Nanobody design against a Dickeya GNAT family acetyltransferase

The target was a GNAT family acetyltransferase from Dickeya, or possibly one domain of it: MMERLSHHNMIEYYQQHALFWDSERHHEILTTNDTTTIYYNDEIIGFFCLKTDINASFCWIKDLQLYPEWRNYGIGKWVLETIESTCRQQHLCWLRLCVFINSPALALYYRHGFVLVDENTGILRLEKQLSSSCPVNRQEK

The starting nanobody, numbered sequentially along its chain like the target, was: QVQLQESGGGLVQAGGSLRLSCAVSGISVSTSVMYWYRQAPGKQRELVAIILSSGETAYADSAKGRFTISRDNTKNTVYLQMDNLKPEDTAVYYCNAFRNRAHYWGQGTQVTVSS

Predicted complex (target, then binder):
Amino acid sequence: MMERLSHHNMIEYYQQHALFWDSERHHEILTTNDTTTIYYNDEIIGFFCLKTDINASFCWIKDLQLYPEWRNYGIGKWVLETIESTCRQQHLCWLRLCVFINSPALALYYRHGFVLVDENTGILRLEKQLSSSCPVNRQEK
Amino acid sequence: QVQLQESGGGLVQAGGSLRLSCAVSGISVSTSVMYWYRQAPGKQRELVAIILSSGETAYADSAKGRFTISRDNTKNTVYLQMDNLKPEDTAVYYCNAFRNRAHYWGQGTQVTVSS
């Protein structure tokens, strides 16, 4: 279900950027990381997948998907703020993600204080510092 | 030394047009990610437009269909063509360049749209 939703939402972006969708790898990502189902009135409306490293003080949003009929209702904003709040409660310094240049979510991330830290072939790596006193931290693991 | 200088701001009536320029020195716009941001008084700075080194572009919803980002690599300059301006477009507009893992900001140019 979750991989199929990600595939449905993302396959055109992958094709536009000359990327291959690997369903087996995607299933592995979803099952080896912290994946949460999003509900509205007992309906599943999407999910998000987080990779957290307490020692390196980061959280990576590996996937965040809503069914198409639930977009443009501010749910993406709510989900992002919930993820951020959770990361702050765990005292994490960095929240990270990748997004395609033509994604409708791009403006949402920029409004929430994400900053470009790398770009490759139309894929933007974005980062938000969650604490004003974080040490200089380049997570090259 | 990297410098970005915006120009072309001013006072314009609603429905009018302006073209902003960002003259860049010290780095090449052709190999950089270039941005236009804006900030209205009392509001957070917000994205307006992006142009990647590839030439791919993206726009905020408020700018789609009215604003166009472009560049002239021989003049090392980035432009924002703004058409059908509205009072809510009133802001200081900032150019930003991303190159070699660093962001560089201009000083901004004021755009004021009267009703």
């Amino acid at each position: 279900m979750m991989e199929r939703l990600s595939h449905h939402n993302m396959i055109e972006y992958y094709q536009q950027h000359a990327l291959f969708w690997d369903s087996e790898r995607h299933h592995e990502i979803l099952t080896t990381n912290d994946t949460t189902t999003i509900y509205y009135n007992d309906e599943i409306i999407g999910f998000f997948c987080l990779k957290t490293d307490i020692n390196a003080s980061f959280c990576w949003i590996k996937d965040l998907q809503l069914y198409p009929e639930w977009r443009n209702y501010g749910i993406g904003k709510w989900v992002l703020e919930t993820i951020e709040s959770t990361c702050r409660q765990q005292h994490l310094c960095w929240l990270r993600l990748c997004v395609f240049i033509n994604s409708p979510a791009l403006a949402l991330y920029y409004r929430h204080g994400f900053v470009l830290v790398d770009e490759n072939t139309g894929i933007l790596r974005l980062e938000k510092q969650l604490s004003s006193s974080c040490p200089v931290n380049r997570q090259e693991k | 030394q990297v410098q970005l200088q915006e120009s072309g701001g001013g006072l314009v009536q609603a429905g009018g047009s302006l073209r902003l320029s960002c003259a860049v020195s010290g780095i090449s716009v052709s190999t950089s990610v270039m941005y236009w941001y804006r900030q209205a008084p009392g509001k957070q700075r917000e994205l307006v437009a992006i142009i990647l080194s590839s030439g791919e572009t993206a726009y905020a919803d408020s700018a789609k269909g009215r604003f166009t980002i472009s560049r002239d690599n021989t003049k090392n300059t980035v432009y924002l063509q703004m058409d059908n301006l509205k009072p809510e477009d009133t802001a200081v507009y900032y150019c930003n360049a991303f190159r070699n893992r660093a962001h560089y900001w201009g000083q901004g140019t004021q755009v004021t749209v009267s009703s």

All structures and outcomes came from comparing computed models of the complex, and none was measured.

Round 1. Binder His103, in CDR3, was changed to Trp. The histidine had rested against target Val115 and hydrogen bonded to the backbone of target Leu116. The variant ranked far lower than the starting design, and the model could not place it on the target with confidence. The bulkier indole probably could not reproduce the geometry of that backbone bond.

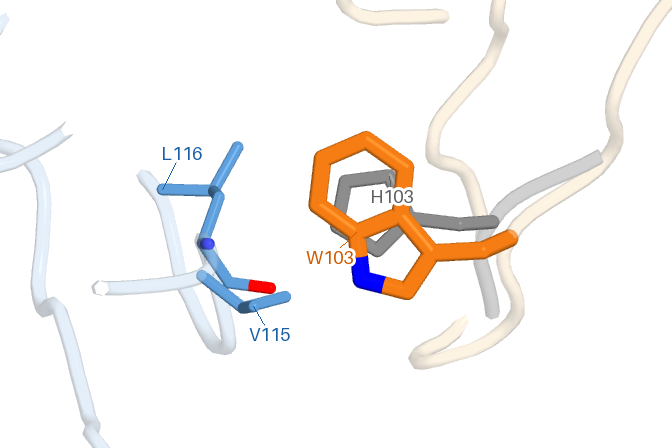
His103 to Trp, laid onto the earlier design's pose, with the old side chain gray, the new one orange, and target Val115 and Leu116 blue. These views use one predicted model apiece and draw its polar contacts as dashes; only those that persist from model to model count as bonds in the text.

Round 2. Two binder changes were made together, Ile50 to Met in CDR2 and Phe98 to Met in CDR3. Ile50 had touched target Ile101 and Tyr110, while Phe98 had lain along target Leu116, Val117 and Asp118. By the model, this variant was much less likely to bind than the start. No reliable pose emerged. Flexible methionines may have packed less well than the branched chain and flat ring, but the two effects could not be separated.

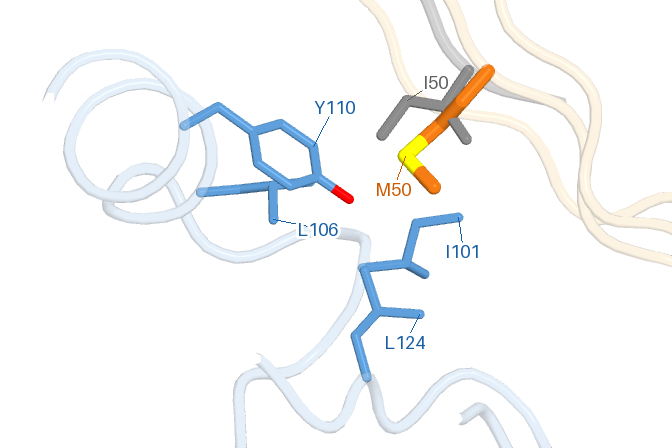
Ile50 to Met, with target Ile101, Leu106, Tyr110 and Leu124.

Round 3. Binder Phe98 was changed to Tyr, adding a hydroxyl to the ring that had covered target Leu116, Val117 and Asp118. The design came out far behind the start in the prediction. Its position on the target was uncertain, leaving no contacts to explain why so small an addition cost so much in this sequence.

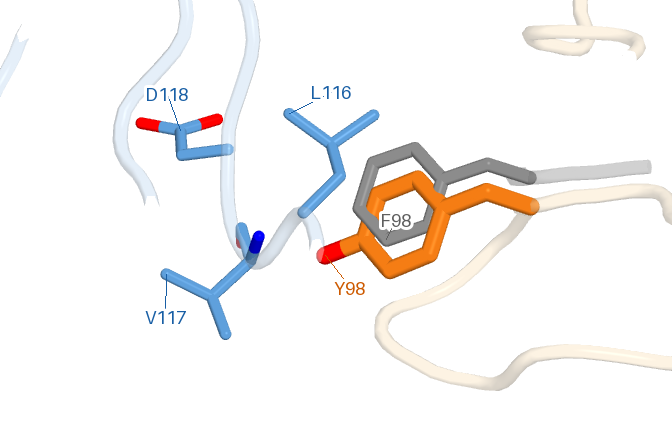
Phe98 to Tyr, beside target Leu116, Val117 and Asp118.

Round 4. Binder Ala58, a CDR2 residue touching target Ile101, was changed to Ile, and binder His103, next to target Val115 and Leu116, to Leu. The pair was predicted to destabilize the starting complex severely, and no dependable arrangement was found. A leucine side chain cannot hydrogen bond, so losing the link to the target backbone was a plausible cause, although the isoleucine may also have contributed.

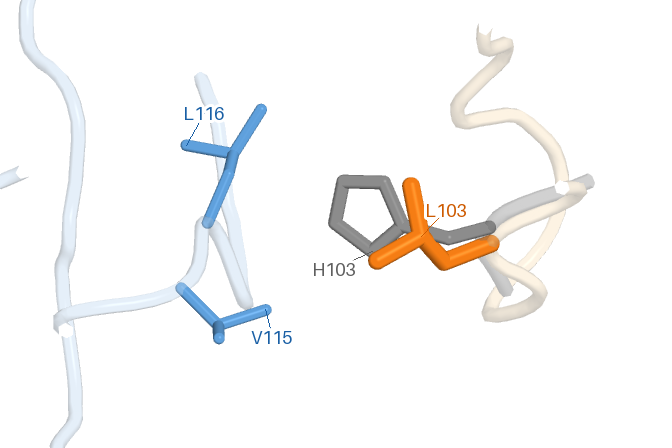
His103 to Leu, laid onto the earlier design's pose, with target Val115 and Leu116.

Round 5. The same binder positions were changed again, Ala58 to Leu and His103 to Lys. This replaced the methyl group against target Ile101 and the ring bonded to the backbone of target Leu116. The variant ranked far below the start and had no trustworthy pose. Lysine can donate hydrogen bonds, but its long, mobile chain may have been a poor substitute for a compact ring. Neither change was tested alone.

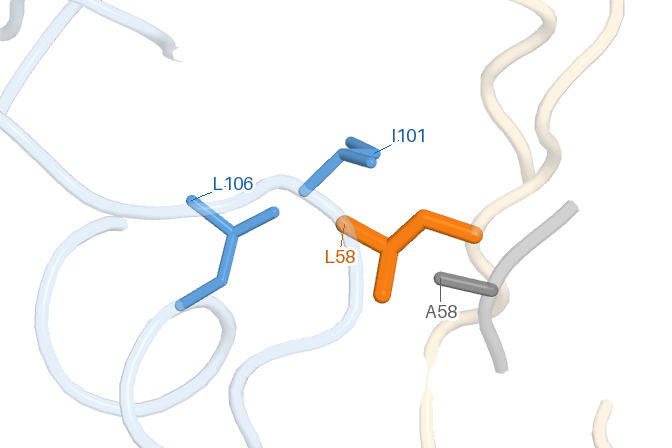
Ala58 to Leu, near target Ile101 and Leu106.

Round 6. Binder Ala58 to Tyr was combined with Phe98 to His. The alanine had met target Ile101, and the phenylalanine the target strand from Leu116 to Asp118. Binding was much less likely than for the start, by the model, which did not settle on a complex. Tyrosine may have crowded its site, or the smaller, more polar histidine may have covered the strand poorly.

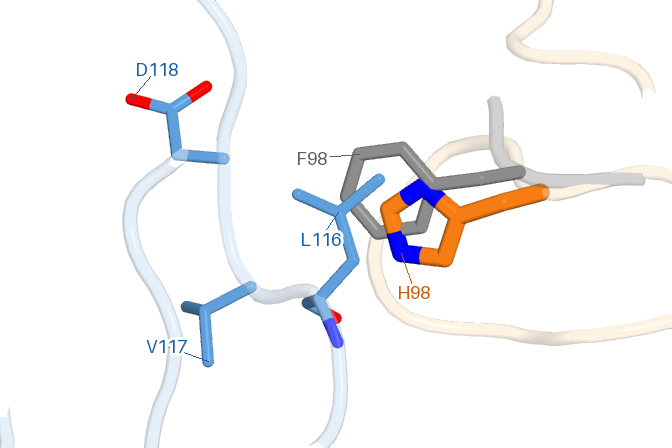
Phe98 to His, with target Leu116, Val117 and Asp118.

Round 7. Binder Leu52, which sat in CDR2 against target Ile101 and Glu119, was changed to Met. The prediction put the variant far behind the starting design, which remained the best design so far. New contacts could not be assigned reliably. Since both residues are hydrophobic and similar in size, the result suggested that the branched shape of leucine mattered.

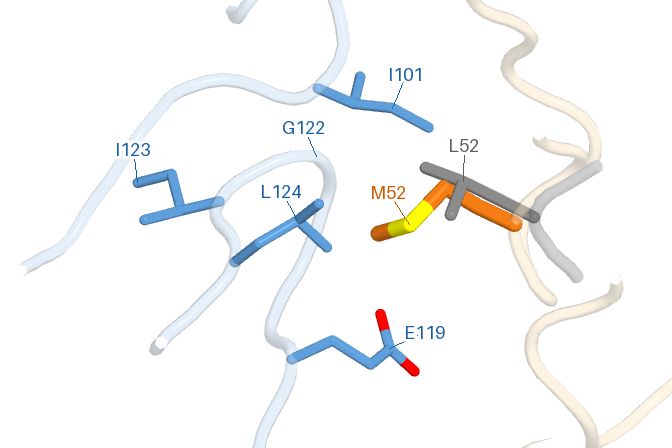
Leu52 to Met, among target Ile101, Glu119, Gly122, Ile123 and Leu124.

Round 8. Two changes were made in the binder's CDR2, Glu56 to Met and Ala58 to Asn. Both old residues had leaned on target Ile101. The variant ranked higher than the start and became the best design so far, so both changes were carried forward. Met56 kept the contact with target Ile101, while Asn58 hydrogen bonded to the backbone of target Ile101 and Ser103 and touched Ile101 and Leu106. Binder Leu52 also reached target Leu124. The amide probably anchored the target loop, and methionine may have suited its nonpolar neighbor better than glutamate, but the gain could be credited only to the pair.

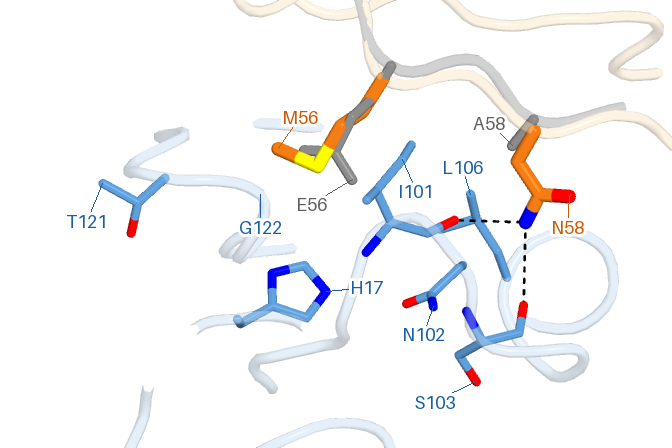
Ala58 to Asn and Glu56 to Met, with target residues including His17, Ile101, Ser103 and Leu106.

Round 9. Binder Ile50, which in the updated design touched target Ile101, was changed to Leu. This was predicted to destabilize the complex and was not kept. Leu50 still met target Ile101, but binder Leu52 lost its contact with target Leu124. Moving the branch point of the side chain may have disturbed the neighboring CDR2 packing.

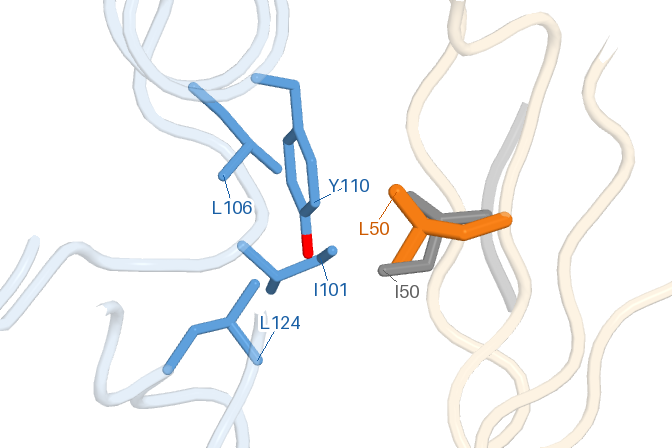
Ile50 to Leu, with target Ile101, Leu106, Tyr110 and Leu124.

Round 10. Binder Tyr35, in CDR1, was changed to Asp. The tyrosine had both pressed against target Tyr110 and hydrogen bonded to it. The variant came out about level with the best design so far in the prediction and was not adopted. Asp35 only grazed target Tyr110, while binder Leu47 gained a contact with target Leu106. Either that contact offset the loss, or Tyr35 had contributed little overall.

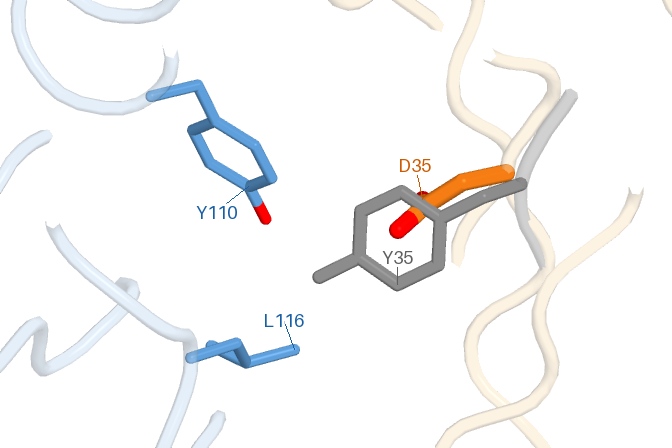
Tyr35 to Asp, near target Tyr110 and Leu116.

Round 11. Binder Phe98 was changed to Asp, putting a short acidic group where a ring had spanned target Leu116, Val117 and Asp118. The variant ranked far lower than the best design so far. Asp98 retained only the Leu116 contact. Binder Leu47 parted from target Tyr110, and binder Asn58 lost its bond to target Ser103 and its contact with Leu106. In exchange, binder Ser53 hydrogen bonded to target Glu119, and binder Arg101 touched target Val117 and formed a salt bridge with target Glu127. These gains apparently could not repay the lost packing, and the new charge may have been repelled by target Asp118.

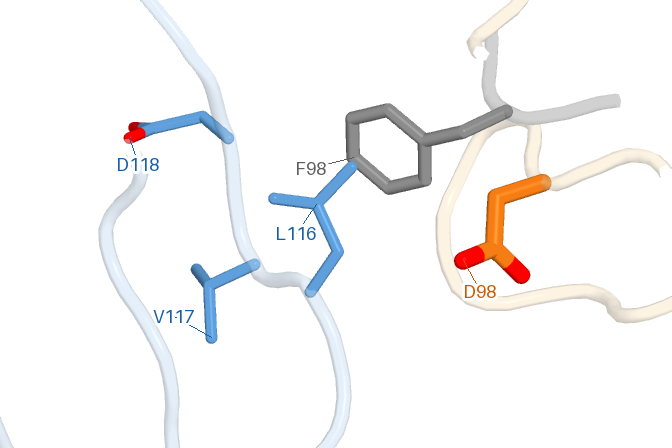
Phe98 to Asp, with target Leu116, Val117 and Asp118.

Round 12. Binder Ile50, in contact with target Ile101, was changed to Tyr. By the model, the result was much less likely to bind than the best design so far. It could not be positioned with any certainty, perhaps because the large ring did not fit a space suited to isoleucine.

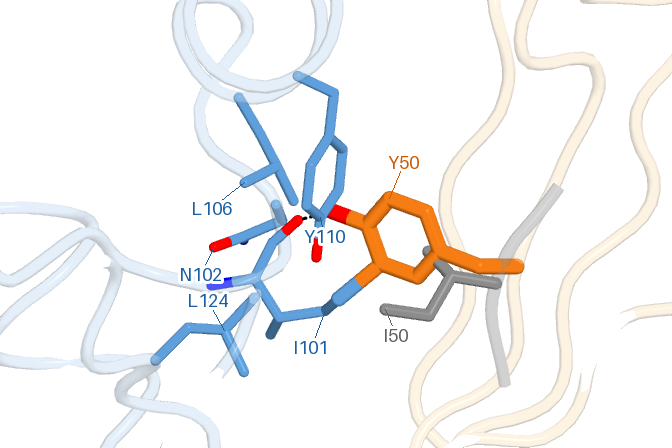
Ile50 to Tyr, among target Ile101, Asn102, Leu106, Tyr110 and Leu124.

Round 13. Binder Asn58 was changed to Glu. The asparagine had bonded to the backbone of target Ile101 and Ser103 and nestled against Ile101 and Leu106. The change was predicted to destabilize the complex greatly, and no clear binding mode remained. Glutamate is longer and charged and lacks the amide's hydrogen bond donor, so it probably could not engage the loop backbone in the same way.

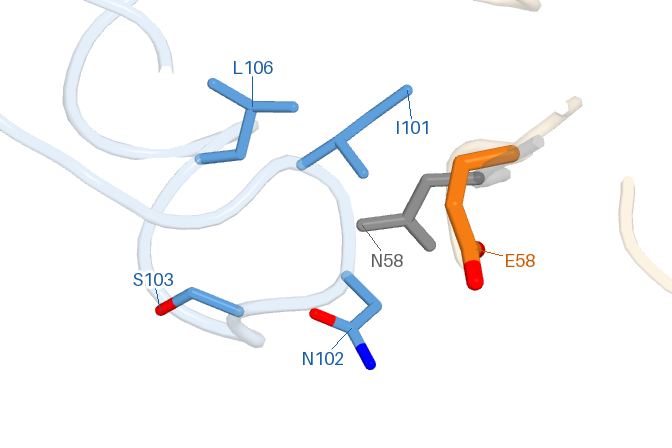
Asn58 to Glu, beside target Ile101, Asn102, Ser103 and Leu106.

Round 14. Binder Phe98, lying over target Leu116 to Asp118, was changed to Ile. The variant fell far behind the best design so far in the prediction and gave no credible complex. Hydrophobicity alone seemed insufficient here, as a short branched chain lacks the reach and flat face of a phenyl ring.

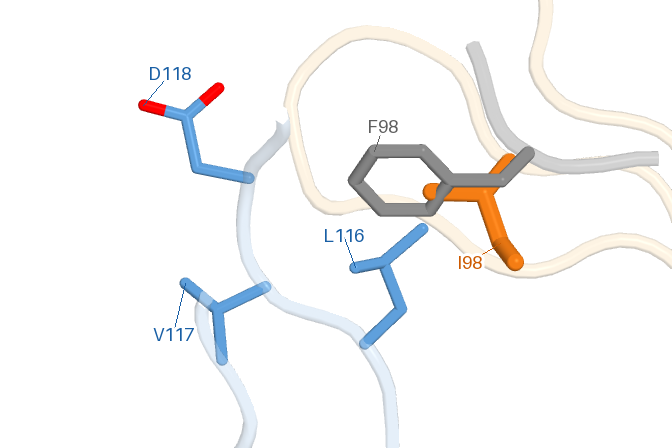
Phe98 to Ile, with target Leu116, Val117 and Asp118.

Round 15. Binder Leu52 to Phe was paired with Phe98 to Lys. The leucine had fitted among target Ile101, Glu119, Gly122 and Leu124, and the phenylalanine along target Leu116 to Asp118. The pair ranked far below the best design so far, with its placement unresolved. A ring at position 52 may have been too bulky, and lysine removed the aromatic surface at position 98. Either could have accounted for the drop.

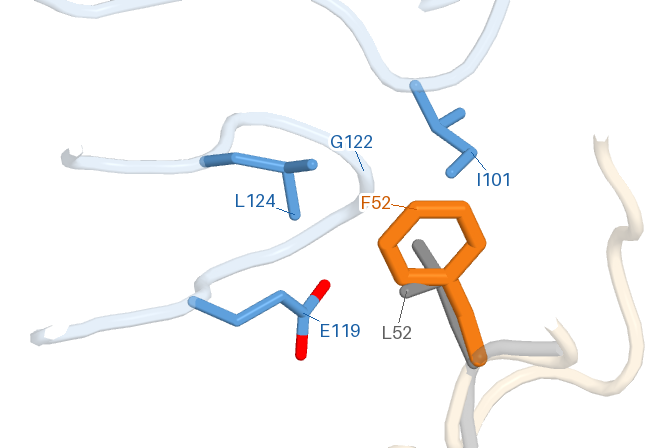
Leu52 to Phe, laid onto the earlier design's pose, with target Ile101, Glu119, Gly122 and Leu124.

Round 16. The binder's CDR3 received two changes, Phe98 to Leu and Arg101 to Asn. Phe98 had covered target Leu116 to Asp118, whereas Arg101 had made no consistent contact. The model rated the variant much less likely to bind than the best design so far and offered no firm pose. Loss of the ring would have fitted the earlier results at position 98, though a cost from removing the arginine could not be excluded.

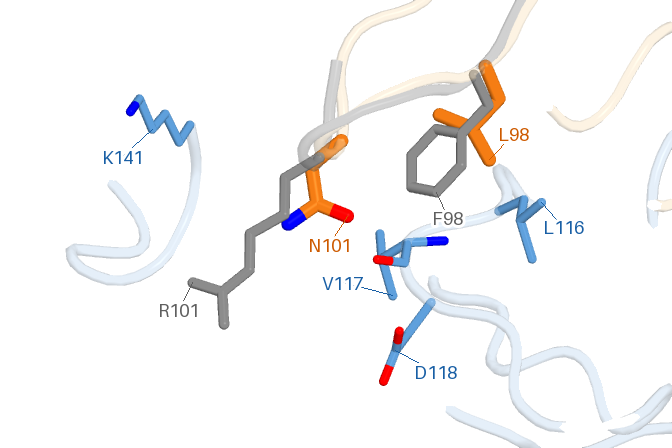
Phe98 to Leu and Arg101 to Asn, with target Leu116, Val117, Asp118 and Lys141.

Round 17. Binder Tyr35, the packing and hydrogen bond partner of target Tyr110, was changed to His. The variant came out ahead in the prediction and was carried forward as the best design so far. His35 made the same kinds of contact with target Tyr110, so the contacts alone did not explain the gain. A smaller ring may have made them more comfortably than tyrosine, while preserving what aspartate had given up.

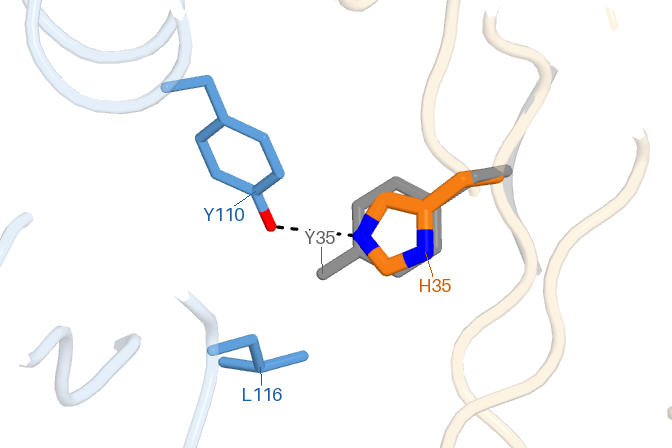
Tyr35 to His, near target Tyr110 and Leu116.

Round 18. Binder Leu52 to Val was combined with Phe98 to Tyr. Leu52 had touched target Ile101, Glu119, Gly122 and Leu124, and Phe98 target Leu116 to Asp118. The variant ranked about the same as the best design so far, and neither change was kept. Val52 reached only target Ile101 and Glu119, while Tyr98 preserved the ring's contacts and added a hydrogen bond to the backbone of target Val117. Binder Ser53 bonded to target Glu119 and binder Met56 met target Asn102, but binder Gln44 and Arg101 lost their bonds to the backbone of target Arg111 and Val117, respectively. Gains and losses may have cancelled. The contrast with round 3 suggested that tolerance of Tyr98 depended on the rest of the binder.

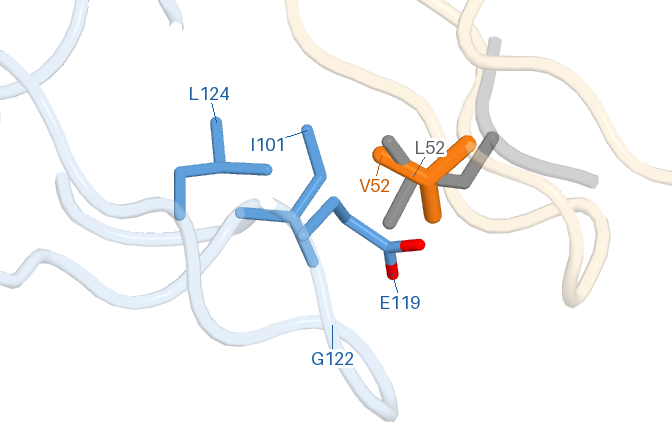
Leu52 to Val, among target Ile101, Glu119, Gly122 and Leu124.

The best design overall carried Tyr35 to His, Glu56 to Met and Ala58 to Asn. It ranked far higher than the start, and its interface was predicted with confidence.

Its sequence was: QVQLQESGGGLVQAGGSLRLSCAVSGISVSTSVMHWYRQAPGKQRELVAIILSSGMTNYADSAKGRFTISRDNTKNTVYLQMDNLKPEDTAVYYCNAFRNRAHYWGQGTQVTVSS

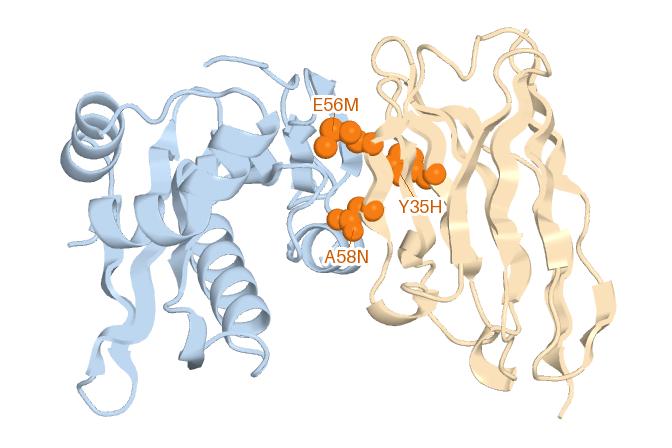
The whole final complex, with the target pale blue, the binder pale orange and the side chains that differ from the start as orange spheres.

The predictions favored a binder that held three parts of this target. At the loop around target Ile101, they favored the binder pair Asn58 and Met56: a short neutral amide bonded to the backbone, and a nonpolar chain against target Ile101 and His17. Beside them, branched aliphatic residues did best, namely binder Ile50 and Leu52. Even leucine at position 50 ranked lower, and tyrosine there or methionine at position 52 ranked far lower.

At the helix bearing target Tyr110, the predictions favored a compact, hydrogen bonding ring at binder position 35. Binder framework residues Tyr37 and Leu47 supplied further packing against that tyrosine, and binder Gln44 bonded to the backbone of target Arg111, though these three were never varied.

Along the target strand from Val115 to Glu119, the predictions favored a six-membered aromatic ring at binder position 98, most dependably Phe, and the backbone hydrogen bond from binder His103. In the final model, binder Val33 added packing there, and binder Arg101 bonded to the backbone of target Val117 and formed a salt bridge with target Asp118. Overall, the predictions argued against replacing His103, putting aliphatic or charged residues at position 98, placing glutamate at position 58, or adding large rings to CDR2, although some of that evidence came from paired changes.